Student: The target is ribosome hibernation promoting factor from Bdellovibrionota: MTLNISFKHLDPTDAIKNYTSEKSEKLRKYFNGKTAISWNFTVEKANHIAHCHLIGNNMNYFGEATTTDLYASIDLAIDKIETQLRKHKEKIKNHHKQAKETNEEESS

The starting binder is a nanobody, numbered sequentially along its chain: EVQLVESGGGLVQPGRSLTLSCAASGFTVSSYYTGWYRQAPGKQRELVAAIISGNPFYADSVKGRFTISRDNAKNSIYLQMNSLRPEDTALYYCAAGSKYTYELYWGQGTQVTVSS

The two are predicted to dock like this:
Amino acid sequence: MTLNISFKHLDPTDAIKNYTSEKSEKLRKYFNGKTAISWNFTVEKANHIAHCHLIGNNMNYFGEATTTDLYASIDLAIDKIETQLRKHKEKIKNHHKQAKETNEEESS
Amino acid sequence: EVQLVESGGGLVQPGRSLTLSCAASGFTVSSYYTGWYRQAPGKQRELVAAIISGNPFYADSVKGRFTISRDNAKNSIYLQMNSLRPEDTALYYCAAGSKYTYELYWGQGTQVTVSS
């Protein structure tokens, strides 16, 4: 896993970097190969924006959240990516099931 | 609509350099994920270098030898490959991704062969 964390309009801390790295490891279980993760954190007034861009399995996934607490924004961004990963996996399974059943009655 | 066209591949001796180019159309390279991948025969396609949210990423096997860049005016992405080794032999693909799709867009690839 290759991880990059960029900070804009806020000071980096080891606490934020460590939390981000630990949460990013939760995403590794969805991939069996190399992954690249880019986080961009910024603050606009009271808004703490966490943007995550994940590249893995020749796919890309995005998660972004804005709250008044950066750690909460990181958690929400991770949840959004996990939702995308689960939805994409279910889409592949439904396609296989439909083709395996050989349903000729797809007239609607 | 999205189209990626790679060029610049060829046969070179070990230790030489090549520059790969990728001309993009149907999107703006500054607004998308862009990267270079390679696939050697019998192996999985692997990420070589990418620009992700303005930050360059490199595979460990090419770090210090390869440099990714982009030219927004020409809507193009480049891979400068220095100190080429036989293990760099592969079909090299330009790839792009957006926030609207999970799958990356791919070019047809350009062959790089490093052999004495």
């Amino acid at each position: 896993m290759t991880l990059n964390i960029s900070f804009k309009h806020l000071d980096p801390t080891d606490a934020i970097k460590n939390y981000t790295s630990e949460k990013s490891e939760k995403l590794r279980k969805y991939f069996n190969g190399k992954t690249a993760i880019s986080w961009n954190f910024t603050v606009e007034k009271a808004n703490h924006i966490a943007h995550c861009h994940l590249i893995g399995n020749n796919m890309n996934y995005f998660g972004e959240a804005t709250t008044t607490d950066l750690y909460a924004s990181i958690d929400l961004a991770i949840d959004k990516i996990e939702t995308q990963l689960r939805k994409h996996k279910e889409k592949i399974k439904n396609h296989h099931k439909q083709a395996k059943e050989t349903n000729e009655e797809e007239s609607s | 609509e999205v189209q990626l066209v790679e060029s610049g591949g060829g046969l070179v001796q070990p230790g030489r350099s090549l520059t790969l180019s990728c001309a993009a159309s149907g999107f703006t390279v500054s607004s998308y994920y862009t990267g270079w991948y390679r696939q050697a025969p019998g192996k999985q396609r692997e990420l070589v270098a990418a620009i992700i949210s303005g930050n360059p990423f490199y595979a460990d096997s090419v770090k210090g030898r390869f440099t990714i860049s982009r030219d927004n005016a020409k809507n193009s992405i480049y891979l400068q490959m220095n100190s080429l080794r036989p293990e760099d032999t592969a079909l090299y693909y330009c790839a792009a991704g957006s926030k609207y799709t999970y799958e990356l867009y791919w070019g047809q690839g350009t062959q790089v062969t490093v052999s004495s």

Tutor: All structures and binding effects here are predicted, and none is measured.

Student: The first round is Ile52Gln, in the binder's CDR2, where isoleucine only grazes target His53. Does this replacement enhance binding?

Tutor: No, it reduces predicted binding, so the starting sequence remains the working design. The variant has no reliable pose, leaving the cause unclear.

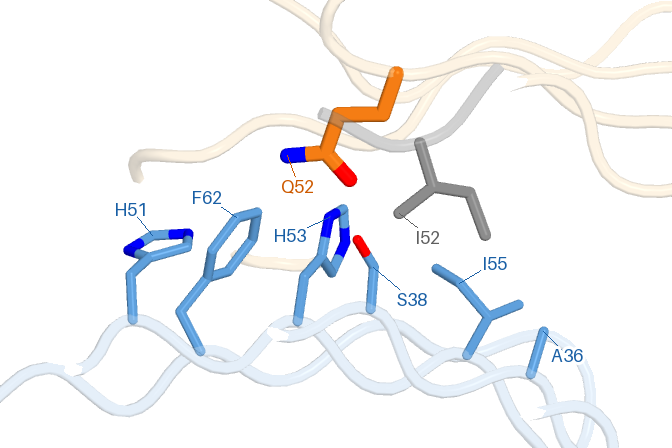
Ile52Gln is overlaid on the earlier pose near target Ser38, His53 and Ile55, with the old side chain gray, the new one orange and target residues blue. These views use one predicted model apiece and draw its polar contacts as dashes; the description keeps to bonds found in a majority of the models.

Student: Binder Asn55, also in CDR2, has no steady contact with the target. Say whether Asn55Gln raises binding.

Tutor: It doesn't; it lowers predicted binding. Glutamine is just one carbon longer, but without a dependable pose there are no contacts to explain the loss.

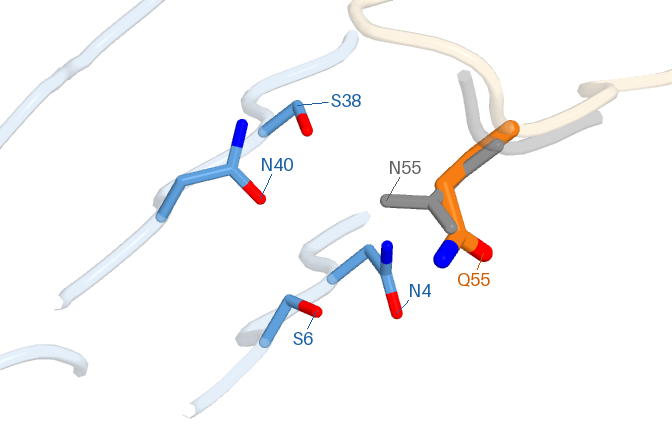
Asn55Gln is shown with target Asn4, Ser6, Ser38 and Asn40.

Student: Back at binder Ile52, with its light touch on target His53, is Ile52His bad news for binding?

Tutor: Yes, the prediction is bad news, and the binder's placement is uncertain. Perhaps a polar ring is a poor substitute for a branched hydrocarbon here.

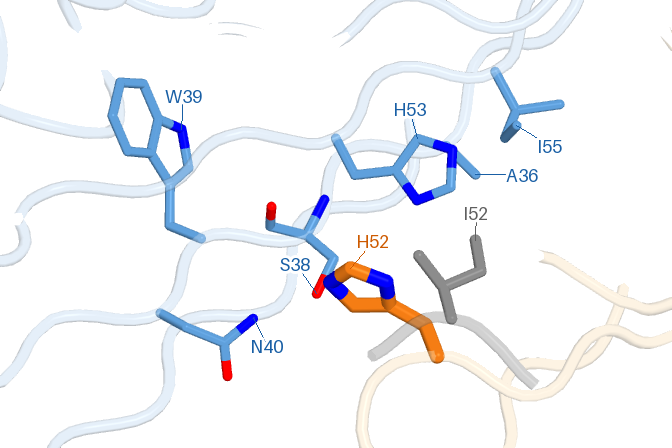
Ile52His is overlaid on the earlier pose near target Ser38, His53 and Ile55.

Student: In the binder's CDR3, Thr101 makes no lasting target contact. Does Thr101Ser cost us anything?

Tutor: No cost; predicted binding holds. Serine's backbone hydrogen-bonds to target Asn60, and threonine's extra methyl seems dispensable. With nothing gained, Thr101 stays.

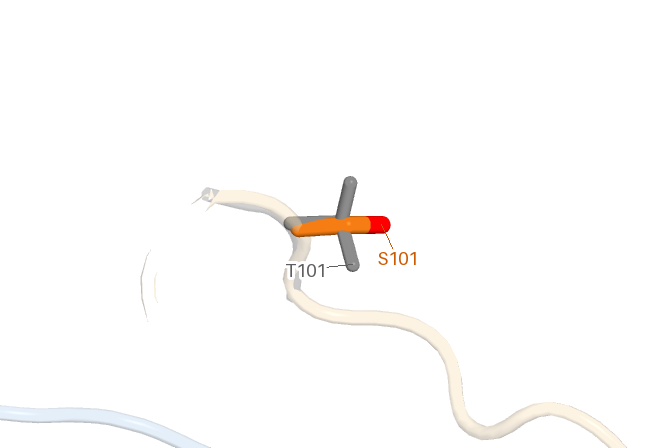
Thr101Ser is shown with no target residue close enough to draw.

Student: CDR3's Glu103 rests against target Met59. Compared with the working design, does Glu103Ile improve binding?

Tutor: No, predicted binding declines. A hydrophobic side chain might seem a natural partner for methionine, but no convincing pose emerges to show what happens.

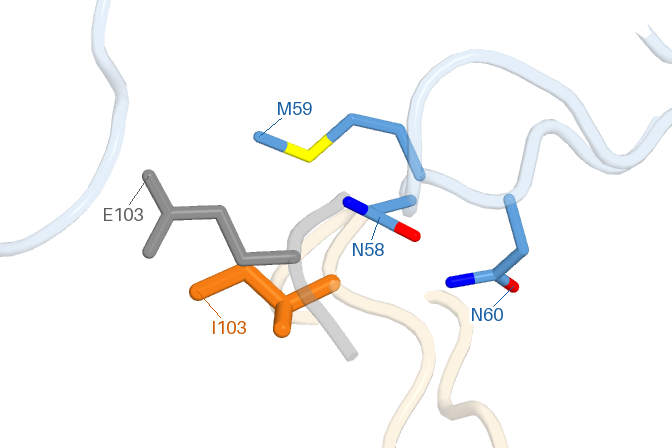
Glu103Ile is shown with target Asn58, Met59 and Asn60.

Student: CDR3's Tyr102 lies against target Tyr61, on a strand, and Gln84, on a helix. Does Tyr102Leu enhance binding?

Tutor: No, it reduces computed binding. Leucine lacks both the ring and the hydroxyl, but the pose is too uncertain to blame either loss.

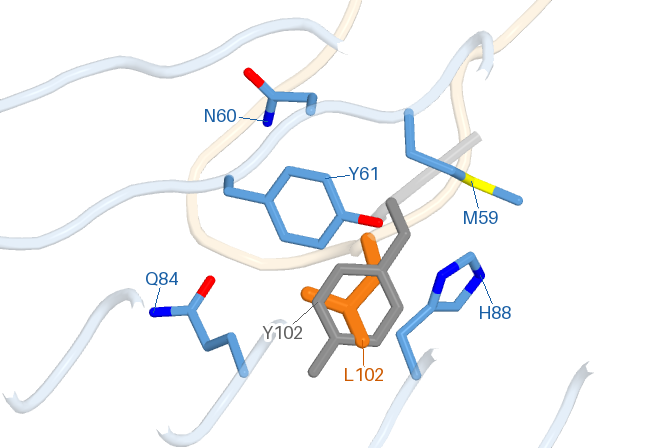
Tyr102Leu is shown with target Asn60, Tyr61 and Gln84.

Student: Ile52Tyr puts a large ring where the binder's isoleucine brushes target His53. Say whether it raises binding.

Tutor: It doesn't; predicted binding falls, with no trustworthy pose. Glutamine, histidine and tyrosine all add polarity and change the shape, which suggests this position prefers a compact hydrophobic side chain.

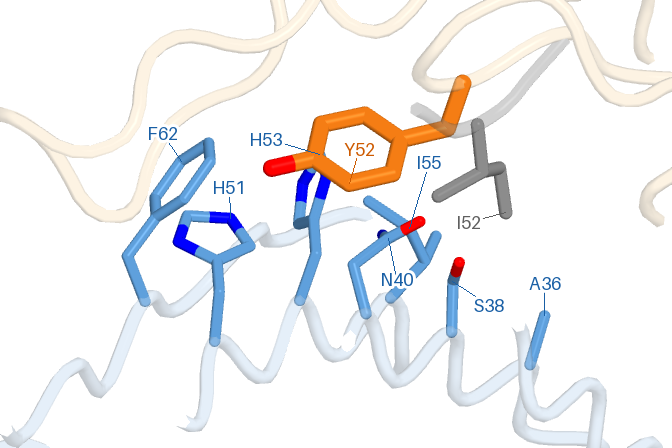
Ile52Tyr is overlaid on the earlier pose near target Ser38, His53 and Ile55.

Student: Is Tyr102Val bad news, given that the binder's tyrosine touches target Tyr61 and Gln84?

Tutor: No, it is predicted to be neither good nor bad. The pose shifts: valine contacts target Met59 and Tyr61, its backbone hydrogen-bonds with Asn60, and binder Ile52 reaches target Ile55. These gains may offset losing Gln84, though why leucine fares worse is unexplained. Tyr102 stays.

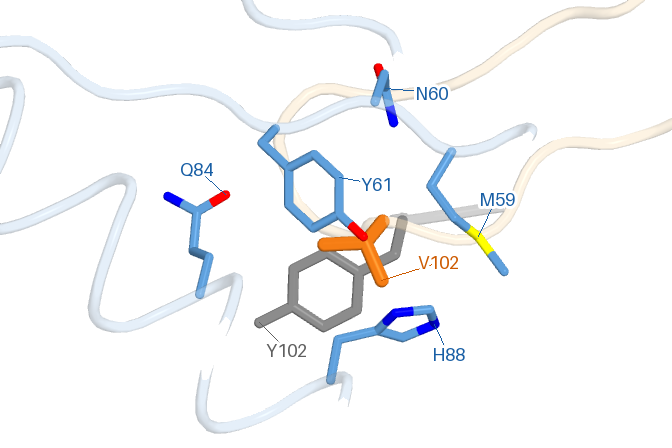
Tyr102Val is shown with target Met59, Asn60, Tyr61 and Gln84.

Student: CDR3's Leu104 sits against target Asn60. Does Leu104Asn cost us anything?

Tutor: Yes, some predicted binding is lost, and the variant cannot be placed with confidence. Asparagine is similar in size but polar, so leucine's nonpolar surface may be what matters.

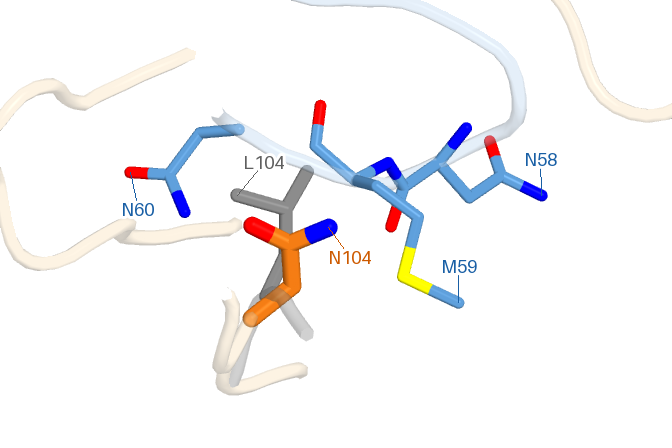
Leu104Asn is overlaid on the earlier pose near target Asn58, Met59 and Asn60.

Student: Tyr102Asn replaces the binder ring that meets target Tyr61 and Gln84. Does it improve on the working design?

Tutor: Yes, predicted binding improves greatly, and this becomes the working design. The pose shifts, bringing binder Ile52 against target Ile55. Asn102 touches target Tyr61, and its backbone hydrogen-bonds with both the backbone and side chain of target Asn60. Valine does that much too, but asparagine's amide adds hydrogen bonds to Asn60's backbone and to Gln84. That short polar side chain probably makes the difference.

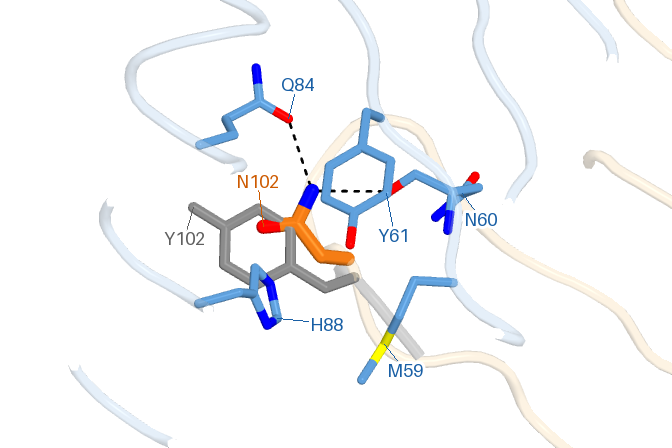
Tyr102Asn is shown with target Asn60, Tyr61 and Gln84.

Student: In this working design, CDR1's Tyr33 leans on target His53 and Ile55. Does Tyr33Ala enhance binding?

Tutor: Yes, it enhances predicted binding and is carried forward. Alanine still touches both residues. The backbone of binder Ile52 gains a hydrogen bond to target Ser38, while binder Asn55 loses one to target Asn4. Less bulk may let the binder settle better against the target's strands.

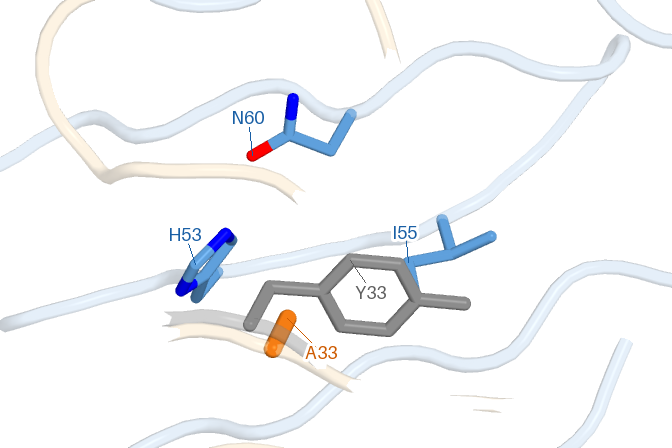
Tyr33Ala is shown with target His53, Ile55 and Asn60.

Student: Binder Leu104 now lies along target Asn58, Met59 and Asn60. Say whether Leu104Ile raises binding.

Tutor: It doesn't; predicted binding is flat, so leucine stays. Isoleucine keeps the same partners. Binder Tyr37 gains contacts with target Gly56 and Asn57, but binder Ala33 loses target Ile55, and Asn102's backbone loses its bonds to target Asn60. The changes plausibly cancel.

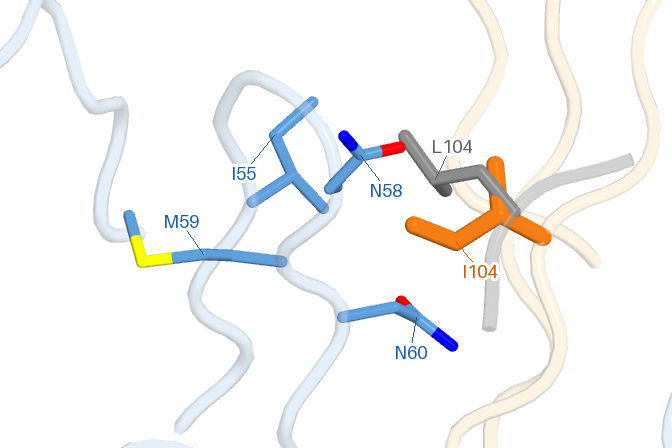
Leu104Ile is shown with target Ile55, Asn58, Met59 and Asn60.

Student: Binder Asn102 touches target Tyr61 and hydrogen-bonds with Asn60 and Gln84. Is Asn102Phe bad news?

Tutor: Yes, very bad news: predicted binding drops sharply, and Asn102 stays. Phenylalanine keeps the bonds made by its backbone and rests on target Gln84, but the side-chain hydrogen bonds and the Tyr61 contact vanish. Binder Asn55 regains its bond to target Asn4, apparently too little to compensate. This again points to the amide at 102.

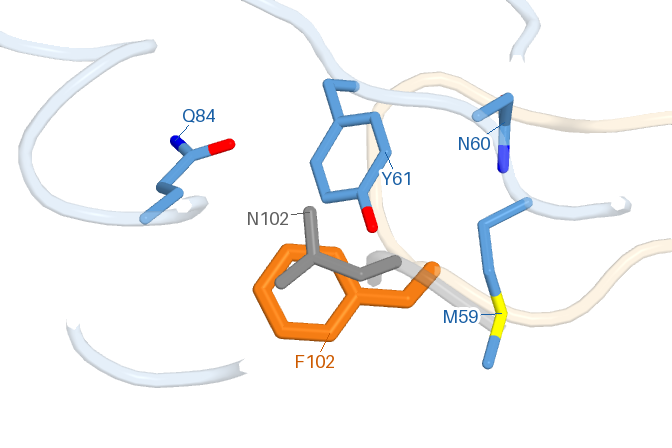
Asn102Phe is shown with target Asn60, Tyr61 and Gln84.

Student: CDR2's Ala59 touches Lys34, in a target loop. Does Ala59Phe cost us anything?

Tutor: No, it gains predicted binding and joins the working design. The ring extends across target Lys34, Thr35 and Ala36. Elsewhere, binder Ile52 reaches target Leu54, and target His51 gains a hydrogen bond from binder Ser53 and contact with binder Lys99. The ring probably covers surface that alanine cannot reach, and those other contacts may help.

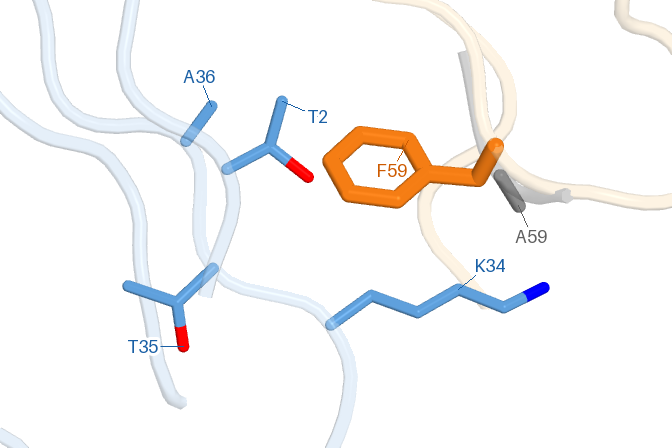
Ala59Phe is shown with target Thr2, Lys34, Thr35 and Ala36.

Student: CDR2's Ser53 bonds to target His51 through its side chain and Asn40 through its backbone. Does Ser53Gly improve on the working design?

Tutor: No, predicted binding is on a par, and serine stays. Glycine keeps the Asn40 bond but loses the one to His51, which binder Lys99 also stops touching. The hydroxyl seems to add little overall.

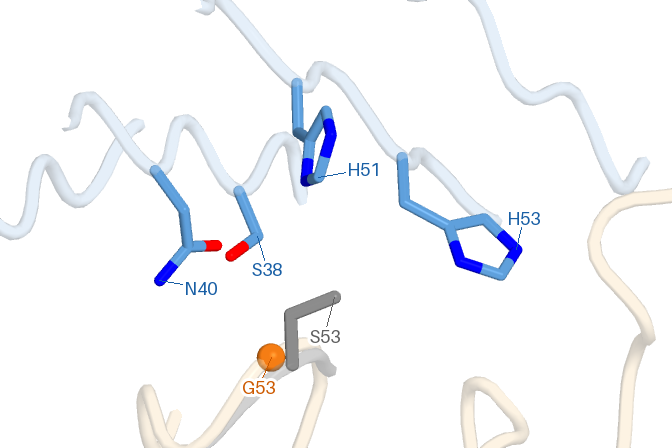
Ser53Gly is shown with target Ser38, Asn40, His51 and His53.

Student: CDR3's Lys99 lies against target His51 and Phe62. Does Lys99Thr enhance binding?

Tutor: No, it reduces predicted binding, so lysine stays. Threonine keeps only Phe62. Binder Tyr37 trades target Asn58 for Gly56 and binder Ser98 gains a backbone bond to target Asn60, while binder Ile52 and Ser53 lose target Leu54 and His51, respectively. Lysine's long chain may suit those rings, but the previous round loses the His51 contacts at no cost, so the wider rearrangement may matter more.

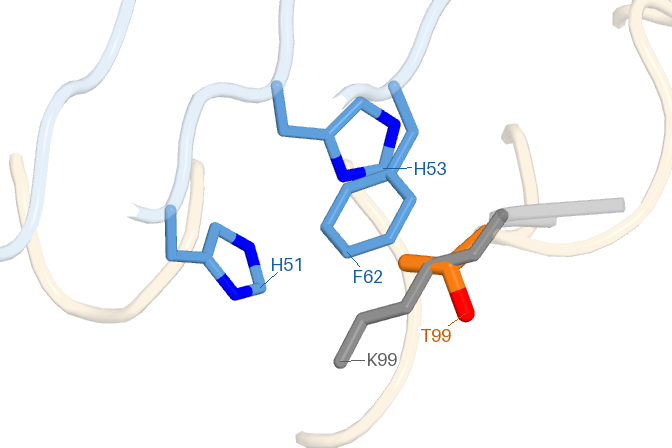
Lys99Thr is shown with target His51, His53 and Phe62.

Student: CDR2's Phe57 spans two target strands, touching Thr2, Leu3, Asn4, Ala36, Ile37 and Ser38. Say whether Phe57His raises binding.

Tutor: It doesn't; computed binding is flat, and phenylalanine stays. Histidine hydrogen-bonds to Thr2 and Ser38 and still touches the rest. Binder Asn55 swaps a bond to target Ser38 for one to Asn4, while binder Ser53 and Pro56 lose bonds to target His51 and Asn4, respectively. Either flat ring seems able to cover this patch.

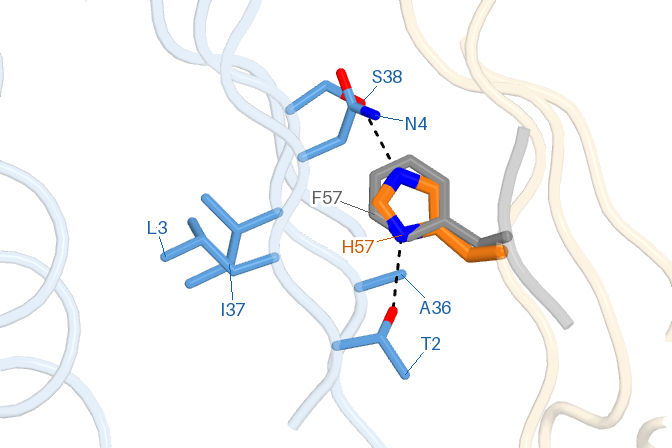
Phe57His is shown with target Thr2, Asn4, Ala36 and Ser38.

Student: CDR1's Tyr32 has no consistent target contact. Is Tyr32Trp bad news?

Tutor: No, neither good nor bad in the prediction, so tyrosine stays. Tryptophan finds no steady partner either, which probably explains the result, although binder Lys99 loses contact with target His51.

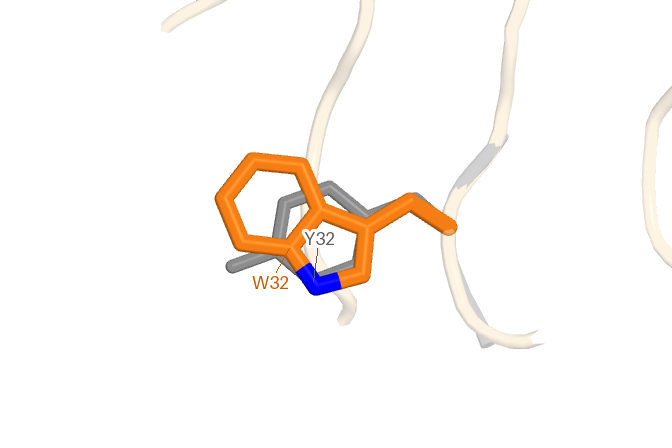
Tyr32Trp is shown with no target residue close enough to draw.

Student: Which design comes out best overall?

Tutor: The one carrying Tyr102Asn, Tyr33Ala and Ala59Phe. Its predicted binding is far better than the start's, and its interface is modelled with confidence.

Its sequence is: EVQLVESGGGLVQPGRSLTLSCAASGFTVSSYATGWYRQAPGKQRELVAAIISGNPFYFDSVKGRFTISRDNAKNSIYLQMNSLRPEDTALYYCAAGSKYTNELYWGQGTQVTVSS

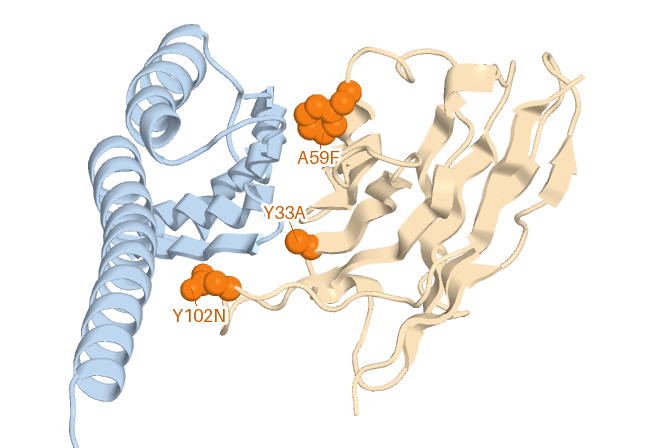
The final complex shows the target in pale blue and the binder in pale orange, with side chains that differ from the start as orange spheres.

Student: What does this target want from a binder?

Tutor: The predictions favor a binder that covers the target's strands and hydrogen-bonds along them. In CDR3, the clearest preference is asparagine at 102, whose amide links target Asn60's backbone and Gln84. Nearby, they favor leucine or isoleucine at 104, against target Asn58 to Asn60, and lysine over threonine at 99, beside target His51 and Phe62.

Around target His53 and Ile55, they favor compact nonpolar side chains: alanine at binder position 33 and isoleucine at 52. They favor rings at binder positions 57, across two strands, and 59, over target Lys34 to Ala36. The modelled framework also takes part, though no replacement probes it: Tyr37 and Leu47 touch target Ile55, Trp106 touches target Asn58, and Glu46 forms a salt bridge with target Lys34.

In the binder, the predictions disfavor polar or aromatic replacements at 52, aromatic rings or leucine at 102, and asparagine at 104, along with Asn55Gln and Glu103Ile for unclear reasons. They are indifferent to the conservative replacements at 32, 53 and 101. A new hydrogen bond is not enough by itself to raise predicted binding, so each replacement has to be judged with what it changes across the whole interface.